# Engineering an antibody Fv against a TrmB domain protein

The target was the transcription regulator TrmB N-terminal domain-containing protein from unclassified Candidatus Micrarchaeota.

Target sequence: MSLSFACKPFDLDEVVRCGLGLSKSEMRVFSASLRHAEFNASGLAQRLGLDRTTVQKAASKLLAKGLLKRLQRNRDGGGYEYVYAAPSKTVVRERVRVIAGEWFKAVDAGLEGWP

Starting Fv, with heavy (HC) and light (LC) chains each numbered sequentially: VH: QVQLQESGAELVRPGASVKLSCKASGYTFTSHSMNWVKQRPGQGLEWIGNIIPRNGDTNYNQKFKDKATLTVDKSSNTAYIQLSSPTSEDSAVYYCTRVSVEEDYWGQGTTLTVSA VL: DIQLTQSPALMSASPGEKVTMTCSASSSDLEIYWYQQKPRSSPKPWIYLTSNLESGVPARFSGSGSGTSYSLTISSMEAEDAATYYCQQGYSLPDTFGGGTKLELK

Modelled complex:
């Protein structure tokens, strides 16, 4: 049986984006975290052509979902800055698996009254 | 100043595993991903995969997952690509590239020739 | 995998001519990067995020595009511009490159 989701052919990237509840810009920030070891919001915003505020909001959402970690780096002369990094690949994959399992459970429960 | 110094040209027989290196300097090695790109004569560029030096996580282009193994040695700031069971199809220039949100840097390339 | 198709594969231009080459993508809303490569040299980052020139790139170069269609333009060809140009997307893994456009001096 060919696999479809939302009346479209299966596309793991879109399943991940939708499953994690991410907008396109949030997914761009998350995808960048998979390419880079560390990044700060200003540097990533420049690289992606996004407002710094947009990247900061996306990072906050990703932090809340456990899809980013935040590290504080001290600066010479006082003050600090935040850098971000993705959690391990194992952690990210497990998050996606949990979400996919919850979708299956919801479908299965809904079938009790279908049609 | 960021520098990526790749190992010298290699000539190997088919089937003899080979390991190419990329020594990084001028930046904090664990803060930036390292990527590998293959270029065959007249055939353009193919991304092989990357490695995150902090934890060793890798992402591979599916085409190369059974051919290439990416590793790092954090103590020497060196990234490696090992090619298993080389064939003439693996004759190419191999580049390491440091990818970051600010700038990308490319090594000079290592020519691998797999002789029949 | 996102496919990038560059055209033309080969082109020639005389000094002073306007040059335009294209990169077509199988998916929209991409980050497109351009590289210049001369013989026996590694690719050099040239344009990032579709339209931003890397440091040291002459102002006669420009990049544009959106959706699935992107281009690199040289407003007035110079001899040093003869090279092969590659587009690349870095939106999703695996990263992919176009097949290249070889630009020769006529």
């Amino acid at each position: 049986m060919s696999l479809s989701f939302a009346c479209k052919p299966f596309d793991l990237d879109e399943v991940v984006r939708c499953g994690l509840g991410l907008s396109k810009s949030e997914m761009r920030v998350f995808s960048a975290s998979l390419r880079h070891a560390e990044f700060n919001a200003s540097g990533l915003a420049q690289r992606l052509g996004l407002d710094r505020t947009t990247v900061q909001k996306a990072a906050s959402k990703l932090l809340a979902k456990g899809l980013l970690k935040r590290l504080q780096r001290n600066r010479d002369g006082g003050g600090y800055e935040y850098v971000y990094a993705a959690p391990s690949k194992t952690v990210v994959r497990e998050r996606v698996r949990v979400i996919a399992g919850e979708w299956f459970k919801a479908v299965d429960a809904g079938l009790e009254g279908w049609p | 100043q960021v520098q990526l110094q790749e190992s010298g040209a290699e000539l190997v027989r088919p089937g003899a595993s080979v390991k190419l290196s990329c020594k990084a300097s001028g930046y904090t090695f664990t803060s930036h991903s390292m990527n590998w790109v293959k270029q065959r004569p007249g055939q353009g560029l193919e991304w092989i995969g990357n490695i995150i030096p902090r934890n060793g996580d890798t992402n591979y282009n599916q085409k190369f997952k059974d051919k290439a193994t990416l590793t790092v040695d954090k103590s020497s700031n060196t990234a490696y690509i090992q090619l298993s069971s080389p064939t003439s199809e693996d004759s190419a220039v191999y580049y390491c590239t440091r990818v970051s949100v600010e700038e990308d840097y490319w090594g000079q390339g290592t020519t691998l020739t797999v002789s029949a | 995998d996102i496919q990038l198709t560059q055209s033309p594969a080969l082109m020639s231009a005389s000094p002073g001519e306007k040059v335009t080459m294209t990169c077509s993508a199988s998916s929209s809303d991409l980050e497109i990067y351009w590289y210049q490569q001369k013989p026996r040299s590694s690719p050099k980052p040239w344009i990032y995020l579709t339209s931003n020139l890397e440091s040291g790139v002459p102002a006669r170069f420009s990049g544009s595009g959106s959706g699935t269609s992107y281009s690199l333009t040289i407003s007035s060809m110079e001899a040093e511009d003869a090279a092969t140009y590659y587009c690349q997307q870095g939106y999703s893994l695996p990263d992919t490159f176009g097949g290249g456009t070889k630009l020769e001096l006529k």

All structures and binding effects described here were computed, and none has been tested by experiment.

## The heavy-chain loops and nearby framework

The first variant changed HC Ile52 to Leu and LC Tyr48 to Ile. The isoleucine rested against target Ala37, and the framework tyrosine grazed target Gln46. Predicted binding was unchanged, so the starting design remained the baseline. Leucine kept the Ala37 contact, probably because it is similarly hydrophobic, while LC Ile48 made no lasting contact.

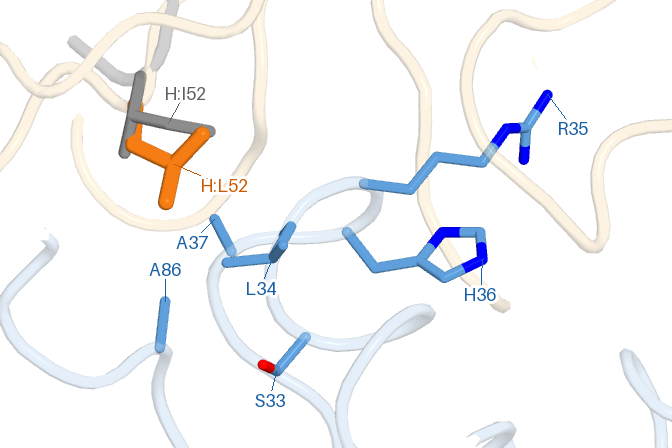
HC Ile52 (old side chain, gray) to Leu (new, orange), with target residues including Arg35, His36 and Ala37 in blue. Only one of the repeated predictions is pictured each time, with dashes for its possible hydrogen bonds; a bond that most other predictions lack is treated as absent in the text.

Replacing HC Asp104 with Tyr altered a residue that formed a salt bridge with target Arg47. The replacement was predicted to be neutral and was not kept. Tyrosine hydrogen-bonded to target Arg35 instead, perhaps offsetting the lost charge pair.

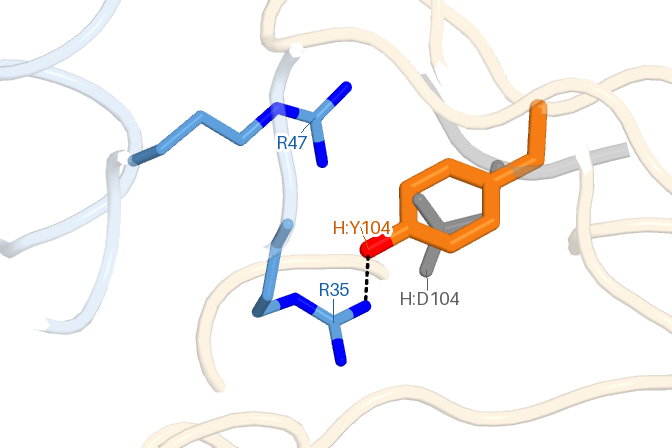
HC Asp104 to Tyr, with target Arg35 and Arg47.

HC Asn55, in glancing contact with target Ser88, was next changed to Asp. This variant matched the baseline in silico and was set aside. Aspartate found no steady partner, suggesting a peripheral position.

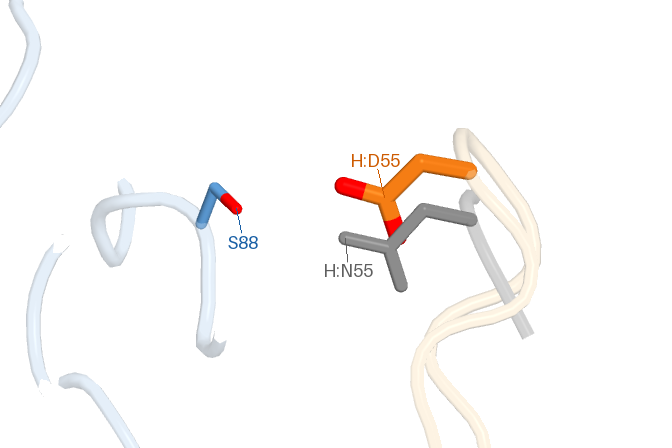
HC Asn55 to Asp, beside target Ser88.

## The CDR1 and CDR3 loops

LC Glu31 to Trp replaced a side chain lying against target Leu48. Predicted binding stayed level, and the baseline stood. Tryptophan covered target Leu48 and Gly49 and hydrogen-bonded to the Leu48 backbone. The contacts did not explain why this brought no gain.

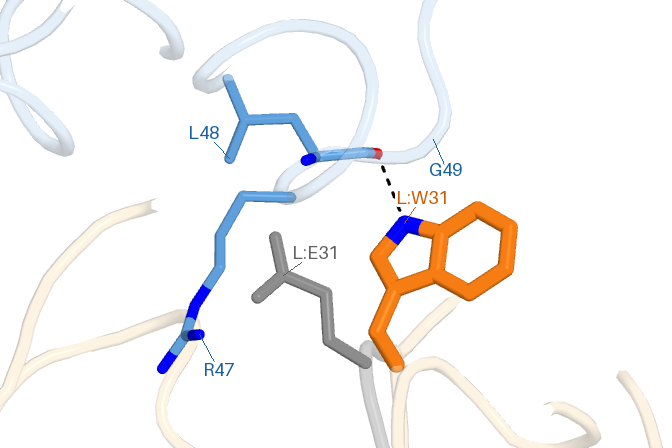
LC Glu31 to Trp near target Arg47, Leu48 and Gly49, with the old binder superimposed on the new pose.

Another variant combined HC Glu102 to Tyr with LC Asp95 to Thr. The glutamate brushed target Asn40 and Arg47, while the aspartate formed a salt bridge with target Arg35. The pair was predicted to weaken binding and was dropped. No reliable bound arrangement emerged. Losing the salt bridge was a plausible cause, but neither replacement was tested alone.

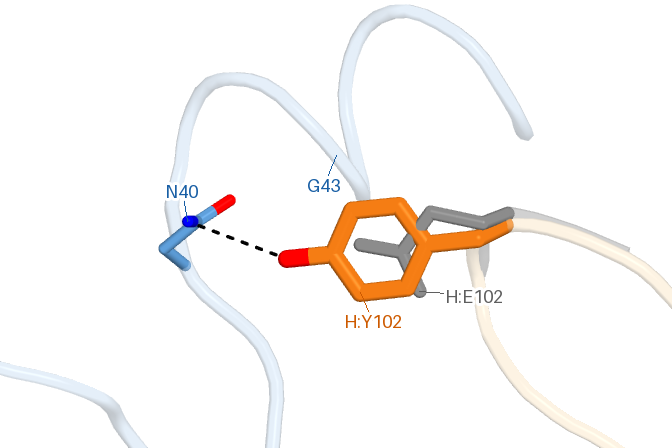
HC Glu102 to Tyr, with target Asn40 and Gly43.

In CDR-H1, HC Ser31 to Thr accompanied HC Ser33 to Leu. The former serine lightly touched target Ala37 and Glu38, and the latter hydrogen-bonded to the backbone of target Arg35. Predicted binding was greatly reduced, and both serines were retained. The variant could not be placed with confidence. Leucine lacks a hydroxyl and may have crowded the target backbone, although the threonine could also have contributed.

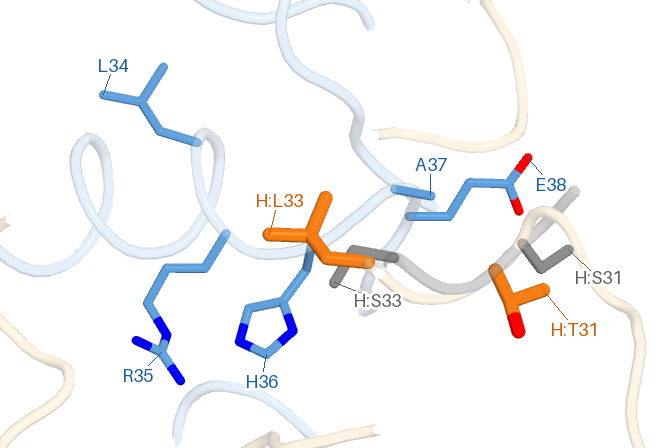
HC Ser31 to Thr and HC Ser33 to Leu, overlaid on the earlier pose beside target Leu34 through Glu38.

## The base of CDR-H3 and the light-chain framework

HC Asp104 to Gln was then paired with LC Tyr48 to Arg. The original residues supplied the salt bridge to target Arg47 and a faint contact with target Gln46, respectively. This variant was predicted to bind more tightly and became the baseline. Glutamine made no steady contact, and arginine only skimmed Gln46, but HC Glu102 gained a hydrogen bond to target Asn40. The benefit may have been indirect and could not be assigned to either replacement.

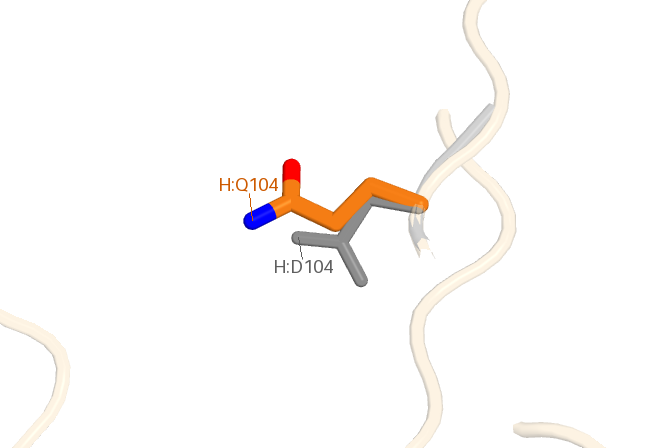
HC Asp104 to Gln, with the old binder superimposed on the new pose and no target residue close enough to draw.

On this background, HC Gln104, which lacked a steady target partner, was changed to Tyr. Predicted binding improved, and the variant became the baseline. Tyrosine lay against target Arg47 and hydrogen-bonded to it, while the backbones of HC Val101 and LC Gly90 also gained hydrogen bonds to that arginine. An aromatic ring with a polar tip suits arginine's flat, charged group, which probably helped. Because the same tyrosine had been neutral against aspartate earlier, its advantage appeared to depend on LC Arg48.

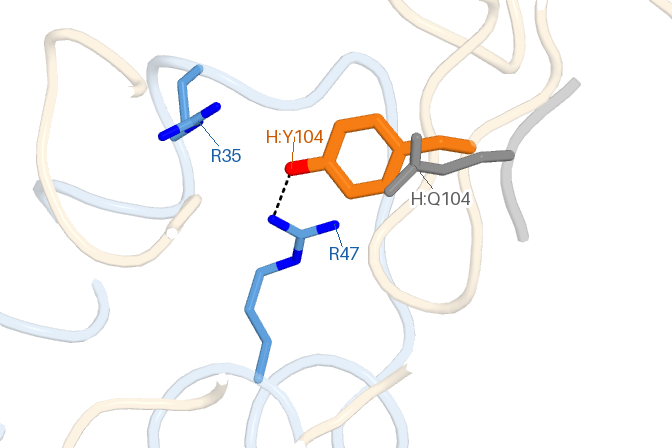
HC Gln104 to Tyr, with target Arg35 and Arg47.

HC Tyr104 to Asp exchanged that ring on target Arg47 for the original residue, leaving LC Arg48 in place. The variant underperformed by a wide margin in silico, so tyrosine stayed. The salt bridge returned, but HC Ile52 lost its packing against target Arg35 and His36, as did HC Asp57 against target Ser88. Tyrosine seemed to support a broader fit than charge pairing provided.

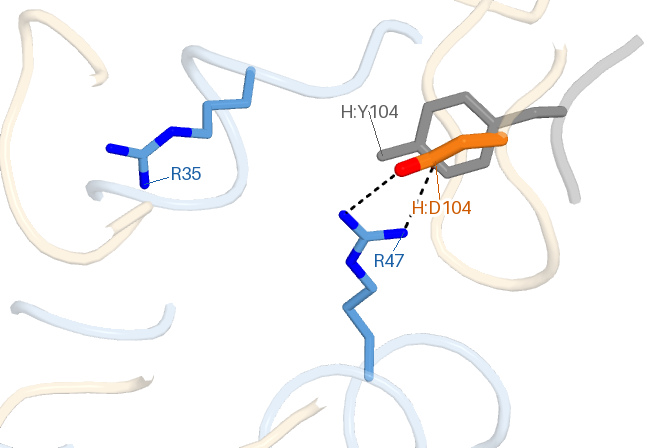
HC Tyr104 to Asp, with target Arg35 and Arg47.

## Around target His36 and Arg47

The next variant joined HC Asn55 to Leu with LC Gly90 to Tyr. The asparagine grazed target Ser88, and the glycine backbone hydrogen-bonded to target Arg35 and Arg47. Together the replacements were predicted to be strongly deleterious, and neither was kept. Leucine only brushed target Ala86 through Ser88. Tyrosine pressed against target Arg35, His36 and Arg47 and hydrogen-bonded to His36, but the glycine's backbone bonds disappeared. Neighboring LC Tyr91 also lost its hydrogen bond to target Arg28 and its packing against target Leu48. Added bulk may have displaced CDR-L3, though its effect was not isolated.

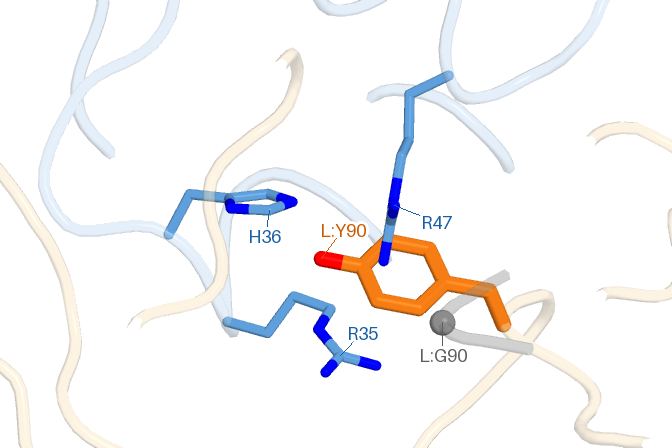
LC Gly90 to Tyr, among target Arg35, His36 and Arg47.

HC Val101 to Leu was tried with LC Asp95 to Asn. Valine nestled among target His36, Phe39, Gly43 and Leu44, with its backbone bonded to Arg47, and aspartate paired with target Arg35. The variant was predicted to bind much more weakly and was discarded. Its placement was too uncertain to assign contacts. Leucine may have overfilled a snug site, neutral asparagine may have cost a useful salt bridge, or both.

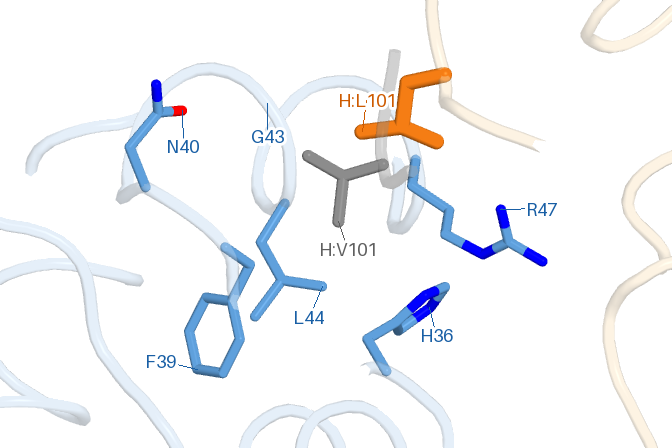
HC Val101 to Leu, with target residues including His36, Phe39, Gly43 and Leu44.

HC Glu102, now only just reaching target Asn40, was replaced with Pro. Predicted binding was essentially unchanged, and glutamate was retained. Proline skimmed target Gly43, Gln46 and Arg47, while the backbones of HC Ser100 and HC Val101 lost their bonds to Arg47. A hydrogen bond gained between HC Ser31 and target Glu38 may have compensated.

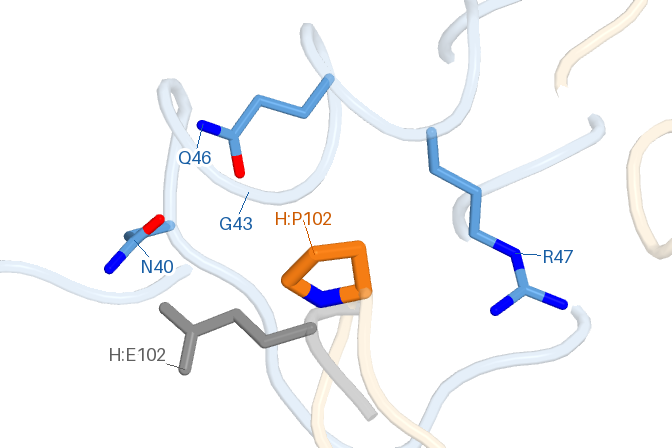
HC Glu102 to Pro, near target Asn40, Gly43, Gln46 and Arg47.

## Along CDR-H2

HC Thr58 to Ile changed a residue whose backbone hydrogen-bonded to target Lys89. The replacement was predicted to be neutral and was not carried forward. Isoleucine kept the bond, presumably because a main-chain interaction asks little of the side chain.

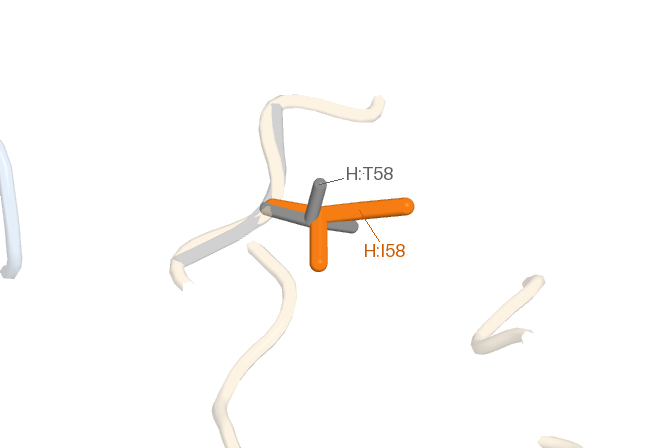
HC Thr58 to Ile, with no target residue near enough to draw.

HC Asn50 to Pro was combined with LC Tyr33 to Phe. The asparagine hydrogen-bonded to the backbone of target Arg35, while the tyrosine made marginal contact with target Arg47. Predicted binding was sharply reduced, and the baseline stood. No dependable complex was obtained. Proline cannot donate that hydrogen bond and may have distorted the local backbone, but loss of the tyrosine hydroxyl could also have mattered.

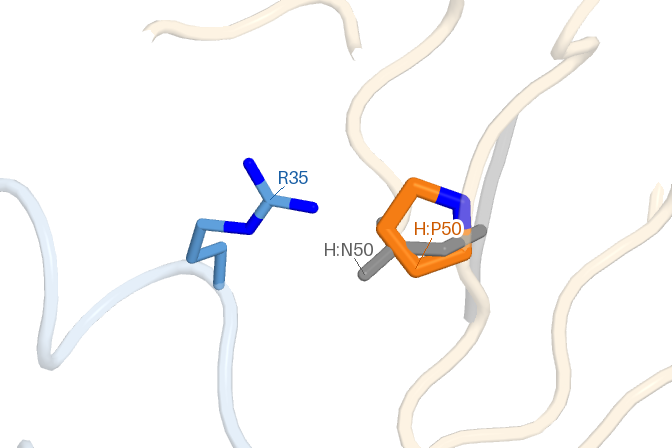
HC Asn50 to Pro, overlaid on the earlier pose beside target Arg35.

HC Ile52, which by now lay across target Arg35, His36 and Ala37, was changed to Asn. This was predicted to weaken binding greatly, and isoleucine was retained. Asparagine packed only against Ala37, and HC Asn50 and HC Arg54 lost hydrogen bonds to the target backbone. Together with the earlier tolerance of leucine, this suggested that the position needed a hydrophobic side chain.

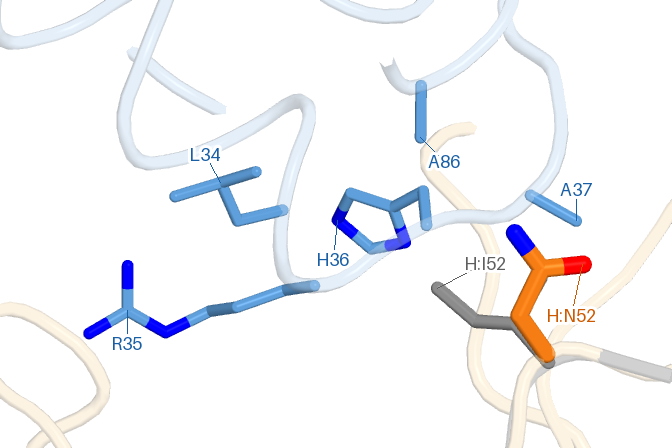
HC Ile52 to Asn, with target residues including Arg35, His36 and Ala37.

## The interface as a whole

The best design carried HC Asp104 to Tyr and LC Tyr48 to Arg. It was predicted to bind far more tightly than the starting Fv, with moderate confidence in the modeled interface.

Final sequence: VH: QVQLQESGAELVRPGASVKLSCKASGYTFTSHSMNWVKQRPGQGLEWIGNIIPRNGDTNYNQKFKDKATLTVDKSSNTAYIQLSSPTSEDSAVYYCTRVSVEEYYWGQGTTLTVSA VL: DIQLTQSPALMSASPGEKVTMTCSASSSDLEIYWYQQKPRSSPKPWIRLTSNLESGVPARFSGSGSGTSYSLTISSMEAEDAATYYCQQGYSLPDTFGGGTKLELK

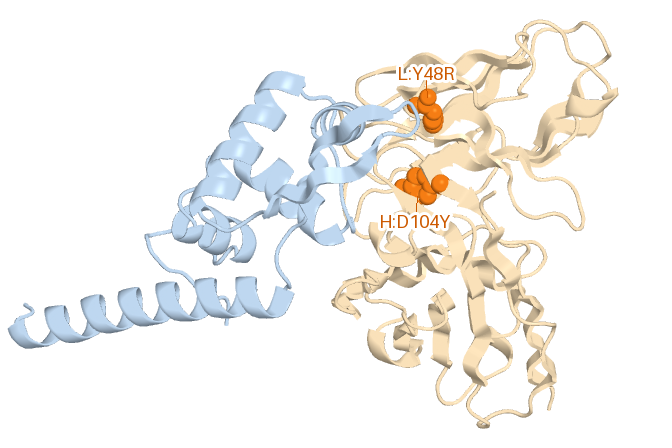
The final complex, with the target pale blue, the binder pale orange, and HC Tyr104 and LC Arg48 as orange spheres.

The predictions favored a binder that engaged target Arg35, Arg47 and the surface between them. At Arg47, they preferred aromatic HC Tyr104, provided LC Arg48 was present. At Arg35, they favored keeping acidic LC Asp95, the hydrogen-bond donor HC Asn50 and small LC Gly90, with compact HC Val101 against nearby target His36 and Phe39, although these positions were changed only in pairs. HC position 52 called for a hydrophobic side chain.

Single replacements at HC 55, HC 58, HC 102 and LC 31 offered no predicted gain, even when they added contacts. The models argued against a polar residue at HC 52 or aspartate at HC 104 alongside LC Arg48. More tentatively, they disfavored extra bulk at HC 33, HC 101 or LC 90, proline at HC 50, and loss of the negative charge at LC 95.